Nanobody mutations against the pilot lipoprotein EptO

A lone phenylalanine lay among aliphatic and charged side chains at this mostly helical site on EptO, a GspS family pilot lipoprotein of Escherichia coli type II secretion. The binder was a nanobody, and each trial changed the template, meaning the best design up to that point. All structures and outcomes here were computer predictions, not laboratory measurements. Numbering runs sequentially along each chain, without an antibody scheme.

Target: STVPPSEQLEKMASIVSATRYLKMRCNRSDLPDEQSILNVANRIAIGKGWQSLTQEDIRKHSDDIYVRLTRDSTPEYIKCREFNRRLVPFIGELLARGRG

Starting nanobody: QVQLQESGGGLVQAGGSLRLSCAASGQTSSIYSRGWFRQAPGKEREFVALITRFLFFTYYADSVQGRFTISRDNAETTVYLQMNSLKPEDTAVYYCAAGRGYFGFNTDDIDYWGQGTQVTVSS

Predicted complex (target, then binder):
């Protein structure tokens, strides 16, 4: 991939953070715990050739993003709607892997 | 404070292309949405395109979907609007927009505006 490492980290950390937001704020109790979310995000990053990312880097950055998401002034229903719409592929992978 | 400076407007034939740029300066760390609105004479300012800092989601008005592309540079200081297959109906003043919220679909969501750049599409 030609994607710069900083963009790789931002993307994966944002996906993790938005998925956590869905679980905690958008009534998606069907979603698995944070460690499962991180495992799937890391697997996807590896599959994209983004080998410079570590799970710990993703976790730390996602924590920062999560705080900003909870403080963001956008109405919660809009955040929930847009995350549900945009994360369908990731959630599908997550639920397939997390059924065990 | 944030300052936005548009460039790239002008006169173009129908079917042609233009690329608008919007450079941001000042206290940009609080900006989470960047976009473009446009206003034709006698009409309300309308949403054109949005790119969010979050996951770089892109959104487009139905009237421009498939013809316009919003993007940003690696330094994240400049946002672009590539306008292809231009129509006379695209004639308007185009405004660069920036917001502190993650989404900026409506004028009420926008905290900072550029001065506008004229785009004129002749038949």
């Amino acid at each position: 991939s030609t994607v710069p490492p900083s963009e790789q980290l931002e993307k994966m950390a944002s996906i993790v953070s938005a998925t956590r937001y869905l679980k905690m704020r958008c009534n998606r109790s069907d979603l698995p715990d944070e460690q499962s979310i991180l495992n799937v995000a890391n697997r996807i990053a590896i599959g994209k050739g983004w080998q410079s990312l570590t799970q710990e880097d993703i976790r730390k950055h996602s924590d920062d993003i999560y705080v900003r998401l909870t403080r963001d002034s956008t109405p919660e229903y809009i955040k929930c709607r847009e995350f549900n719409r945009r994360l369908v592929p990731f959630i599908g992978e997550l639920l397939a892997r997390g059924r065990g | 404070q944030v300052q936005l400076q548009e460039s790239g407007g002008g006169l173009v034939q129908a079917g042609g292309s233009l690329r608008l740029s919007c450079a941001a300066s000042g206290q940009t760390s609080s900006i989470y949405s960047r976009g473009w609105f446009r206003q034709a004479p006698g009409k309300e300012r309308e949403f054109v395109a949005l790119i969010t800092r979050f996951l770089f989601f892109t959104y487009y008005a139905d009237s421009v979907q498939g013809r316009f592309t919003i993007s940003r540079d690696n330094a994240e200081t400049t946002v672009y609007l590539q306008m292809n297959s231009l129509k006379p109906e695209d004639t308007a003043v185009y405004y660069c927009a920036a917001g502190r919220g993650y989404f900026g679909f409506n004028t009420d969501d926008i905290d900072y505006w550029g001065q506008g750049t004229q785009v004129t599409v002749s038949s």

Mutations always refer to the binder. Initially its CDR1 met target Arg68, CDR2 lay against the helices around target Phe83, and CDR3 reached the target loop from Asp72 to Thr74.

With Tyr32Gln and Phe103His in trial 1, predicted binding worsened. In CDR1, Tyr32 had leaned on target Arg68 and hydrogen-bonded to it, while Phe103 in CDR3 had covered target Thr74 and Glu82. The more polar pair could not be placed reliably, leaving the cause uncertain.

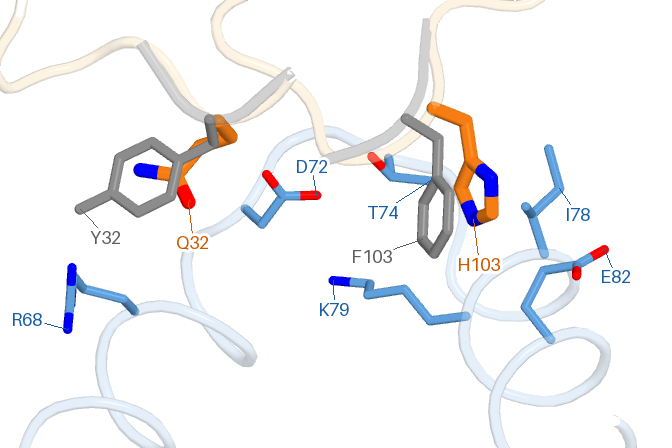
Tyr32Gln and Phe103His overlaid on the earlier pose near target Arg68, Thr74 and Glu82, with old side chains gray, new ones orange and target residues blue. Here and below, any dashes link polar atoms that lie close in one sampled model; the text follows the consensus of the predictions, so the two can differ.

In trial 2, the binder bearing Tyr32Ile and Gly101Asp was expected to engage less tightly than the template. Its position was unresolved. Isoleucine could not supply the tyrosine's hydrogen bond, and Gly101 had grazed target Asp72, which might repel an aspartate.

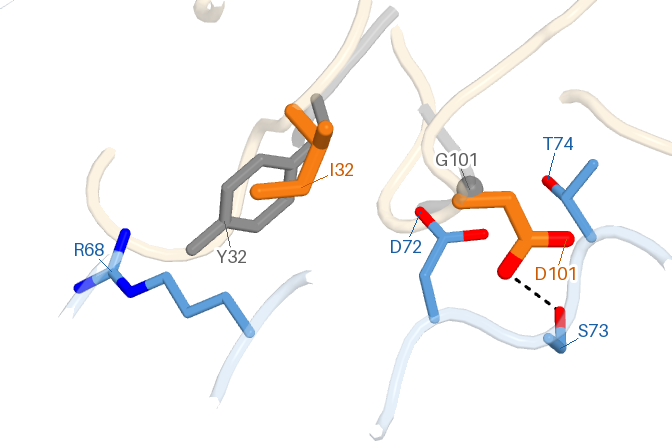
Tyr32Ile and Gly101Asp near target Arg68 and Asp72.

Given Tyr32Pro and Phe103Glu in trial 3, computed affinity decreased. No dependable pose emerged. Both aromatic rings were gone, and the glutamate may have brought unwelcome charge toward target Glu82.

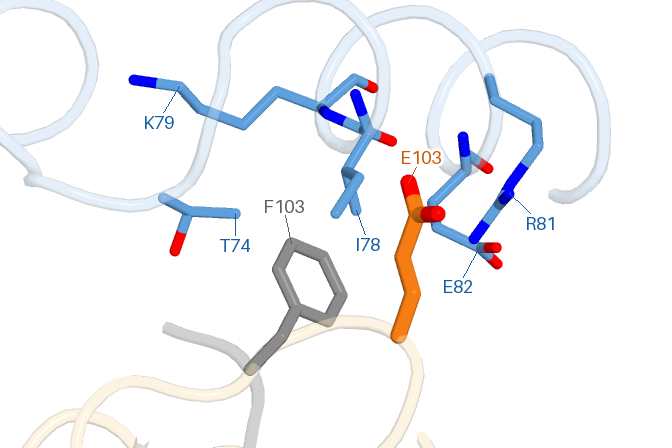
Phe103Glu overlaid on the earlier pose near target Thr74, Lys79 and Glu82.

Once trial 4 introduced Arg53Phe and Phe56Leu in CDR2, the modelled interaction weakened. Arg53 had sat close to the like charge of target Arg68, and Phe56 against target Glu7. Removing that apparent repulsion was not enough, and the uncertain pose did not show why.

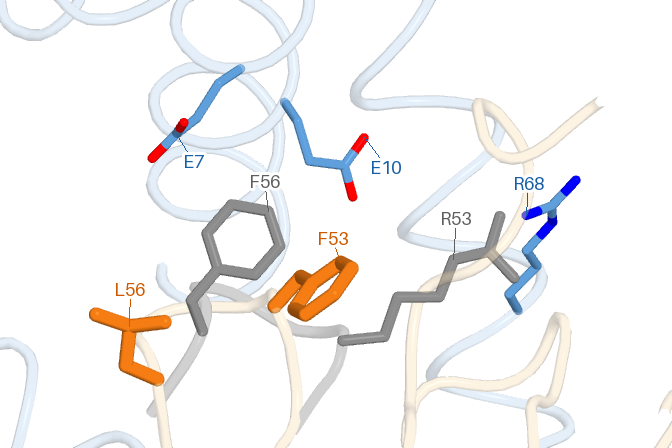
Arg53Phe and Phe56Leu near target Glu7, Glu10 and Arg68.

Predicted binding with Phe57Ile and Gly101Arg, in trial 5, improved, and this became the template. Phe57 had rested on target Phe83 and Arg86; in a shifted pose, Ile57 met Glu82 and Phe83. Arg101 only brushed target Arg71 and Asp72. Binder Leu55 left target Lys11 for Phe83 and Arg86, while binder Thr58 and Tyr59 lost hydrogen bonds. A better seating of CDR2 seemed plausible, though neither mutation was isolated.

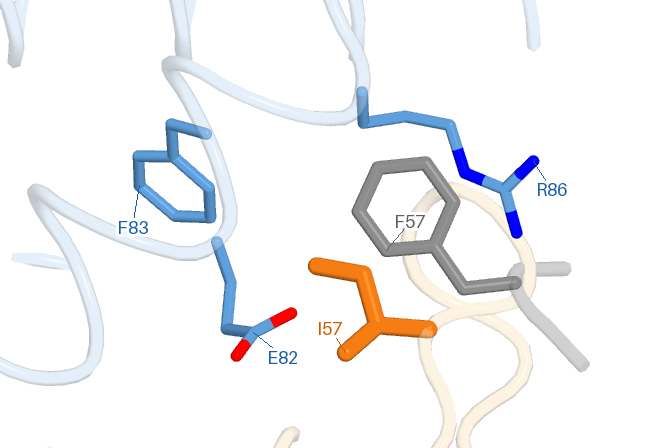
Phe57Ile beside target Glu82, Phe83 and Arg86.

The binder carrying Phe54Gln and Phe105Trp in trial 6 was predicted to engage far less tightly. Phe54 had touched target Ser14, Ile65, Leu69 and Phe83, and Phe105 had touched Thr74, Pro75 and Ile78. The variant had no trustworthy placement. A polar amide may have suited the greasy patch poorly, or tryptophan may have been too bulky.

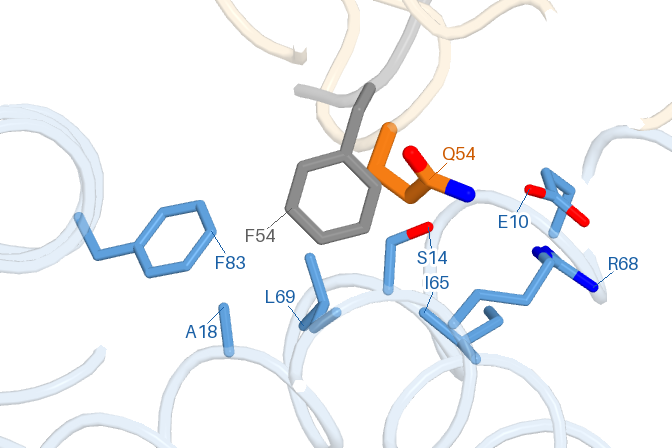
Phe54Gln near target Ser14, Ile65, Leu69 and Phe83.

With Phe54Val and Tyr102Val in trial 7, expected affinity increased, and both were kept. Val54 retained only target Phe83 from the ring's contacts. Val102 traded the tyrosine's contacts with target Ile65, Arg68 and Leu69 for packing and a backbone hydrogen bond at Asp72. Binder Leu55 reached target Ala18, and binder Ser30 and Leu55 gained backbone hydrogen bonds to Arg68 and Ser14, though Leu55 lost one to Arg86. Smaller nonpolar side chains perhaps let the loops settle closer.

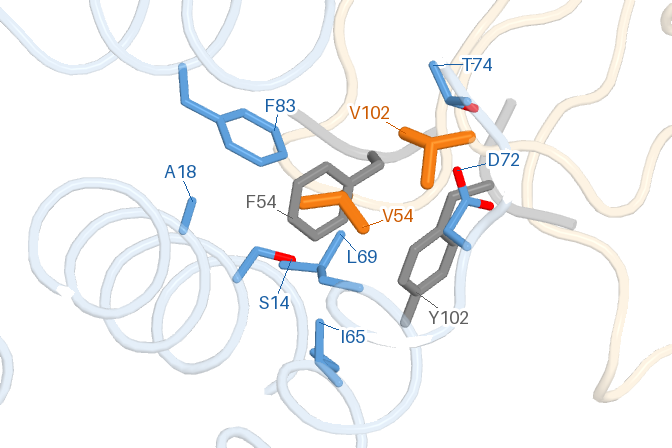
Phe54Val and Tyr102Val near target Ile65, Leu69, Asp72 and Phe83.

After Arg100Tyr and Arg101His in trial 8, the modelled interaction persisted about unaltered, so the template stayed. Position 100 kept its backbone hydrogen bond to target Arg68, and His101 hydrogen-bonded to target Ser73 as the arginine had. Neither CDR3 arginine appeared essential.

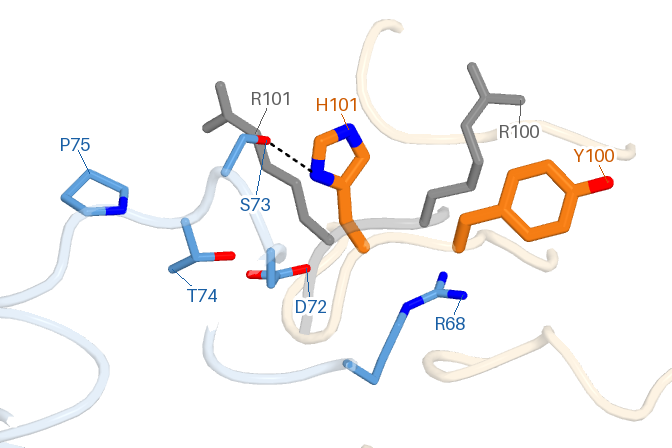
Arg100Tyr and Arg101His near target Arg68 and Ser73.

Computed binding with Tyr32Phe and Phe103Ala, in trial 9, worsened greatly. Phe32 still lay on target Arg68 and added Leu69. Ala103, however, scarcely reached target Thr74, where the ring had spanned Thr74, Ile78, Lys79 and Glu82. That lost surface was the likelier cause, although binder Arg53 also came near target Arg68.

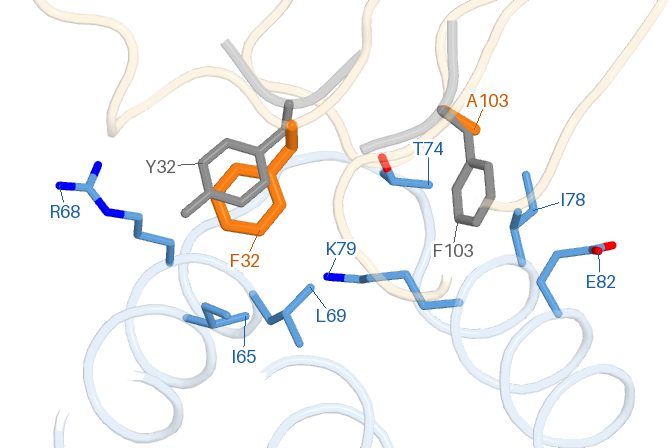
Tyr32Phe and Phe103Ala near target Arg68, Thr74, Ile78 and Glu82.

In trial 10, the binder with Leu55Glu and Phe56Arg was expected to hold the target much less tightly. Leu55 had nestled among target Ser14, Ile15, Ala18, Phe83 and Leu87. Glu55 hydrogen-bonded to the Ile15 backbone and touched Arg86, but lost Ala18 and Phe83. Arg56 gave up the ring's contacts with target Glu7 and Glu10. Burying a carboxylate among nonpolar residues was probably costly.

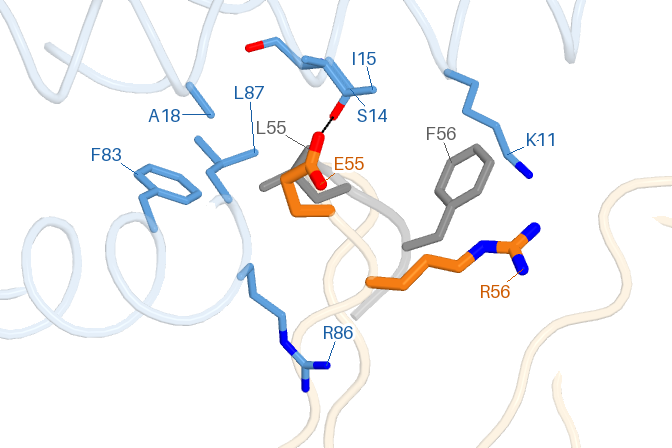
Leu55Glu and Phe56Arg near target Ile15, Ala18, Phe83 and Arg86.

Given Tyr32Arg and Arg101His in trial 11, predicted affinity fell. Arg32 formed a salt bridge with target Asp64 but put its charge beside Arg68, on which the tyrosine had rested. His101 lost the hydrogen bond to target Ser73, and backbone bonds from binder Ser30 and Leu55 disappeared. Since His101 had been tolerated in trial 8, suspicion fell mainly on Arg32.

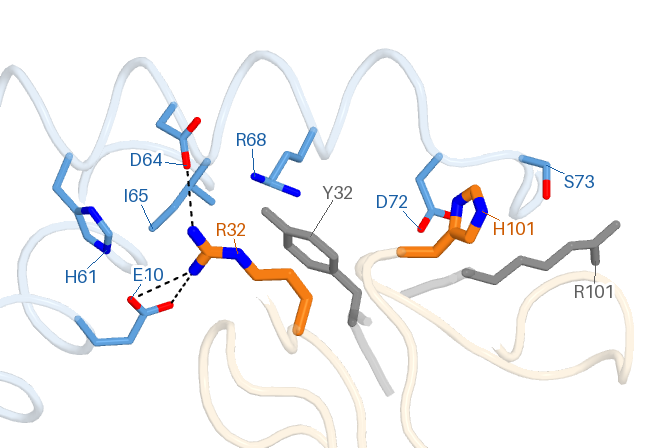
Tyr32Arg and Arg101His near target Asp64, Arg68 and Ser73.

Once Tyr59Phe and Asp109Gln entered in trial 12, the modelled interaction strengthened, giving a new template. Tyr59 in CDR2 had hydrogen-bonded to target Glu82; Phe59 lay against both Glu82 and Ile78. Binder Ile57 also regained Glu82, although the backbone bonds from binder Ser30 and Leu55 were lost. Gln109 in CDR3 merely skimmed target Ser73. Nonpolar contact may have outweighed hydrogen bonding, but shedding the aspartate's charge could also have helped.

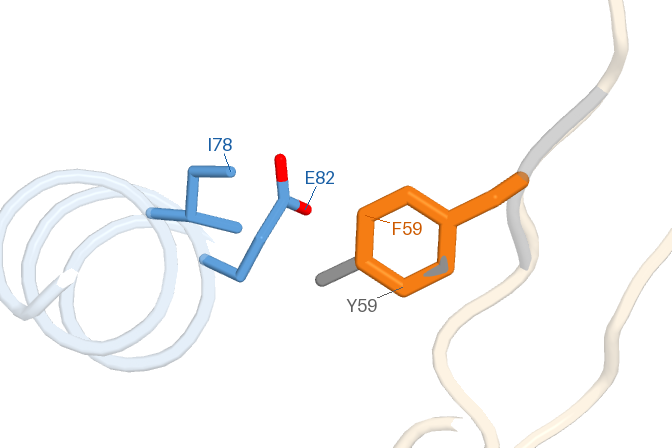
Tyr59Phe beside target Ile78 and Glu82, with the old binder overlaid on the new pose.

Predicted binding with Tyr32Ser and Thr107Glu, in trial 13, worsened sharply. Ser32 hydrogen-bonded to target Arg68 but lost the ring's packing against Ile65 and Arg68. Binder Arg100 lost its backbone bond to Arg68, and binder Arg53 approached that like charge. Position 107 made no lasting contact in either form, which pointed toward the missing ring.

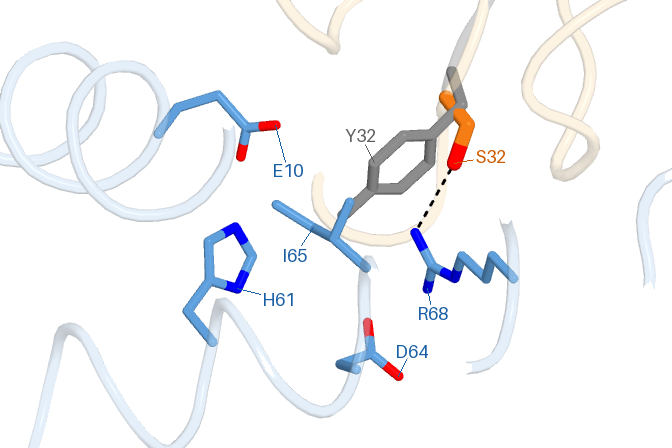
Tyr32Ser near target Ile65 and Arg68.

The binder bearing Arg34Met and Phe59Tyr in trial 14 was computed to engage less tightly. Tyr59 recovered its hydrogen bond to target Glu82 but left Ile78, and binder Ile57 lost Glu82 and Phe83. The backbone bonds from binder Ser30 and Leu55 returned. This echoed trial 12 in favoring phenylalanine, although Met34, without steady target contact like the arginine before it, might have acted indirectly.

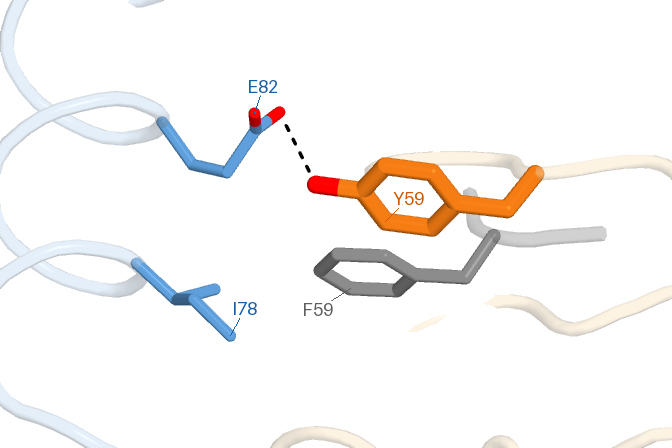
Phe59Tyr beside target Ile78 and Glu82.

With Leu55His and Ile57Val in trial 15, expected affinity dropped steeply, and the binder could not be positioned with confidence. Both original side chains had touched target Phe83. A polar ring and a shorter branch probably covered that area less well.

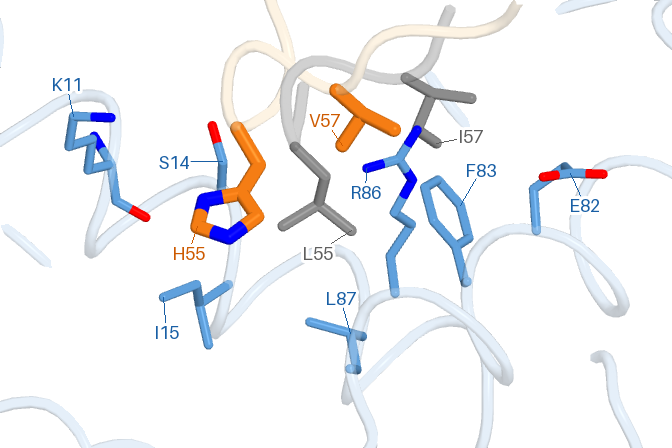
Leu55His and Ile57Val near target Ile15, Glu82, Phe83 and Leu87.

After Phe59Ile and Phe105Glu in trial 16, the modelled interaction weakened. Ile59 failed to keep the ring's contacts with target Ile78 and Glu82, and Glu105 lost a faint touch on Thr74. Binder Arg100 also lost its backbone bond to target Arg68. Being nonpolar was apparently insufficient at position 59 without the ring's reach.

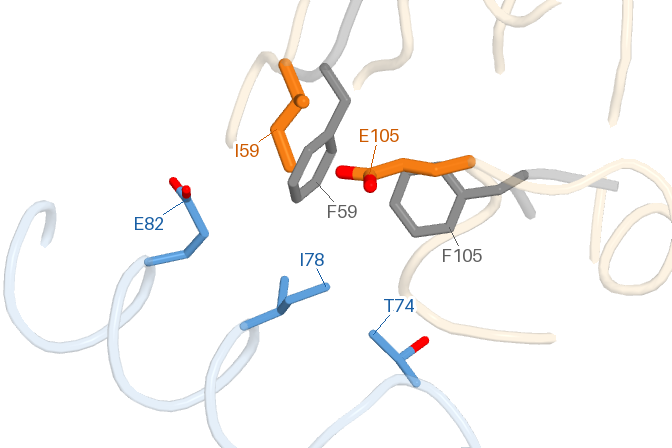
Phe59Ile and Phe105Glu near target Thr74, Ile78 and Glu82.

Computed binding with Leu55Glu and Phe103Leu, in trial 17, worsened greatly, and no reliable pose was found. Charge again replaced the leucine that had filled the nonpolar patch. Phe103 had lain against target Asp72, Thr74 and Lys79, so its replacement may have added to the loss.

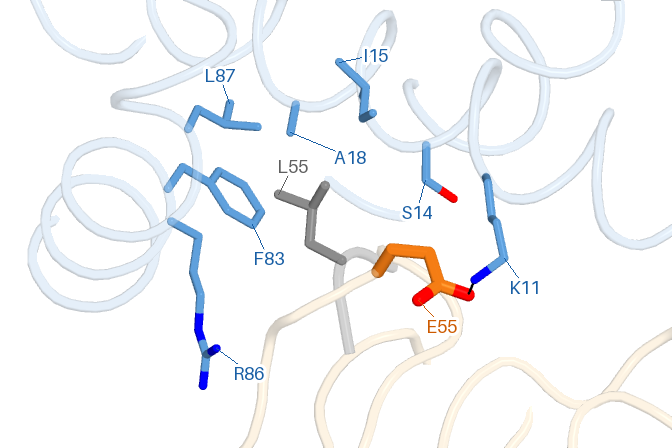
Leu55Glu near target Ile15, Ala18, Phe83 and Leu87.

In trial 18, the binder with Tyr32Thr and Ile57Val was predicted to engage far less tightly. Thr32 kept target Arg68 but lost Ile65, while Val57 slipped from target Glu82 and Phe83 to Arg86. As with Ser32, binder Arg53 neared target Arg68 and binder Arg100 lost its backbone bond. Both replacements seemed too short to preserve the fit.

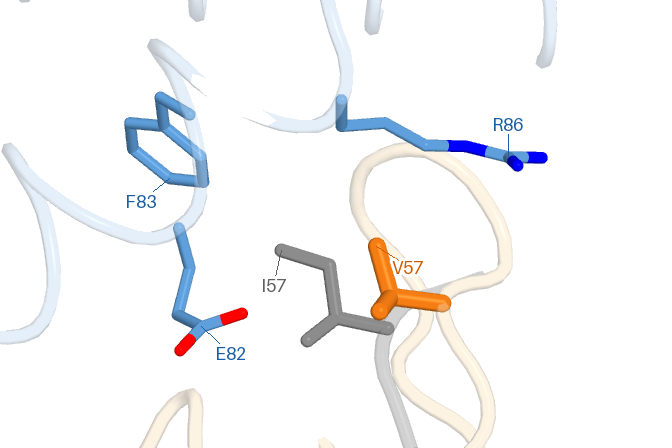
Ile57Val beside target Glu82, Phe83 and Arg86.

The best design was that of trial 12, with a confidently modelled interface and far better predicted binding than the start. It carried Phe54Val, Phe57Ile, Tyr59Phe, Gly101Arg, Tyr102Val and Asp109Gln.

Final nanobody: QVQLQESGGGLVQAGGSLRLSCAASGQTSSIYSRGWFRQAPGKEREFVALITRVLFITFYADSVQGRFTISRDNAETTVYLQMNSLKPEDTAVYYCAAGRRVFGFNTDQIDYWGQGTQVTVSS

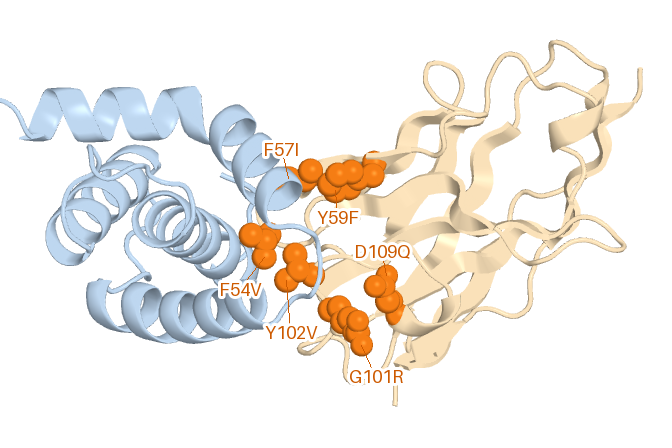
The whole final complex, with the target pale blue, the binder pale orange and side chains changed from the start as orange spheres.

With every mutation made in a pair, the preferences remained inferences. The predictions favored a nonpolar CDR2, with Leu55 among target Ile15, Ala18, Phe83 and Leu87, Ile57 against Glu82 and Phe83, and Phe59 reaching Ile78. They favored compact valines at binder positions 54 and 102, beside target Ile65 and Leu69 respectively, and aromatic rings on either side, Tyr32 over target Arg68 and Phe103 by Thr74 and Lys79. Backbone hydrogen bonds to target Arg68, Asp72 and Arg86 and a salt bridge from binder Arg53 to target Glu10 completed the interface, while binder positions 100 and 101 appeared more tolerant. The predictions argued against polar or charged side chains at binder positions 54 and 55, shrinking positions 32, 57 or 103, placing positive charge beside target Arg68, and trading nonpolar contact for a hydrogen bond.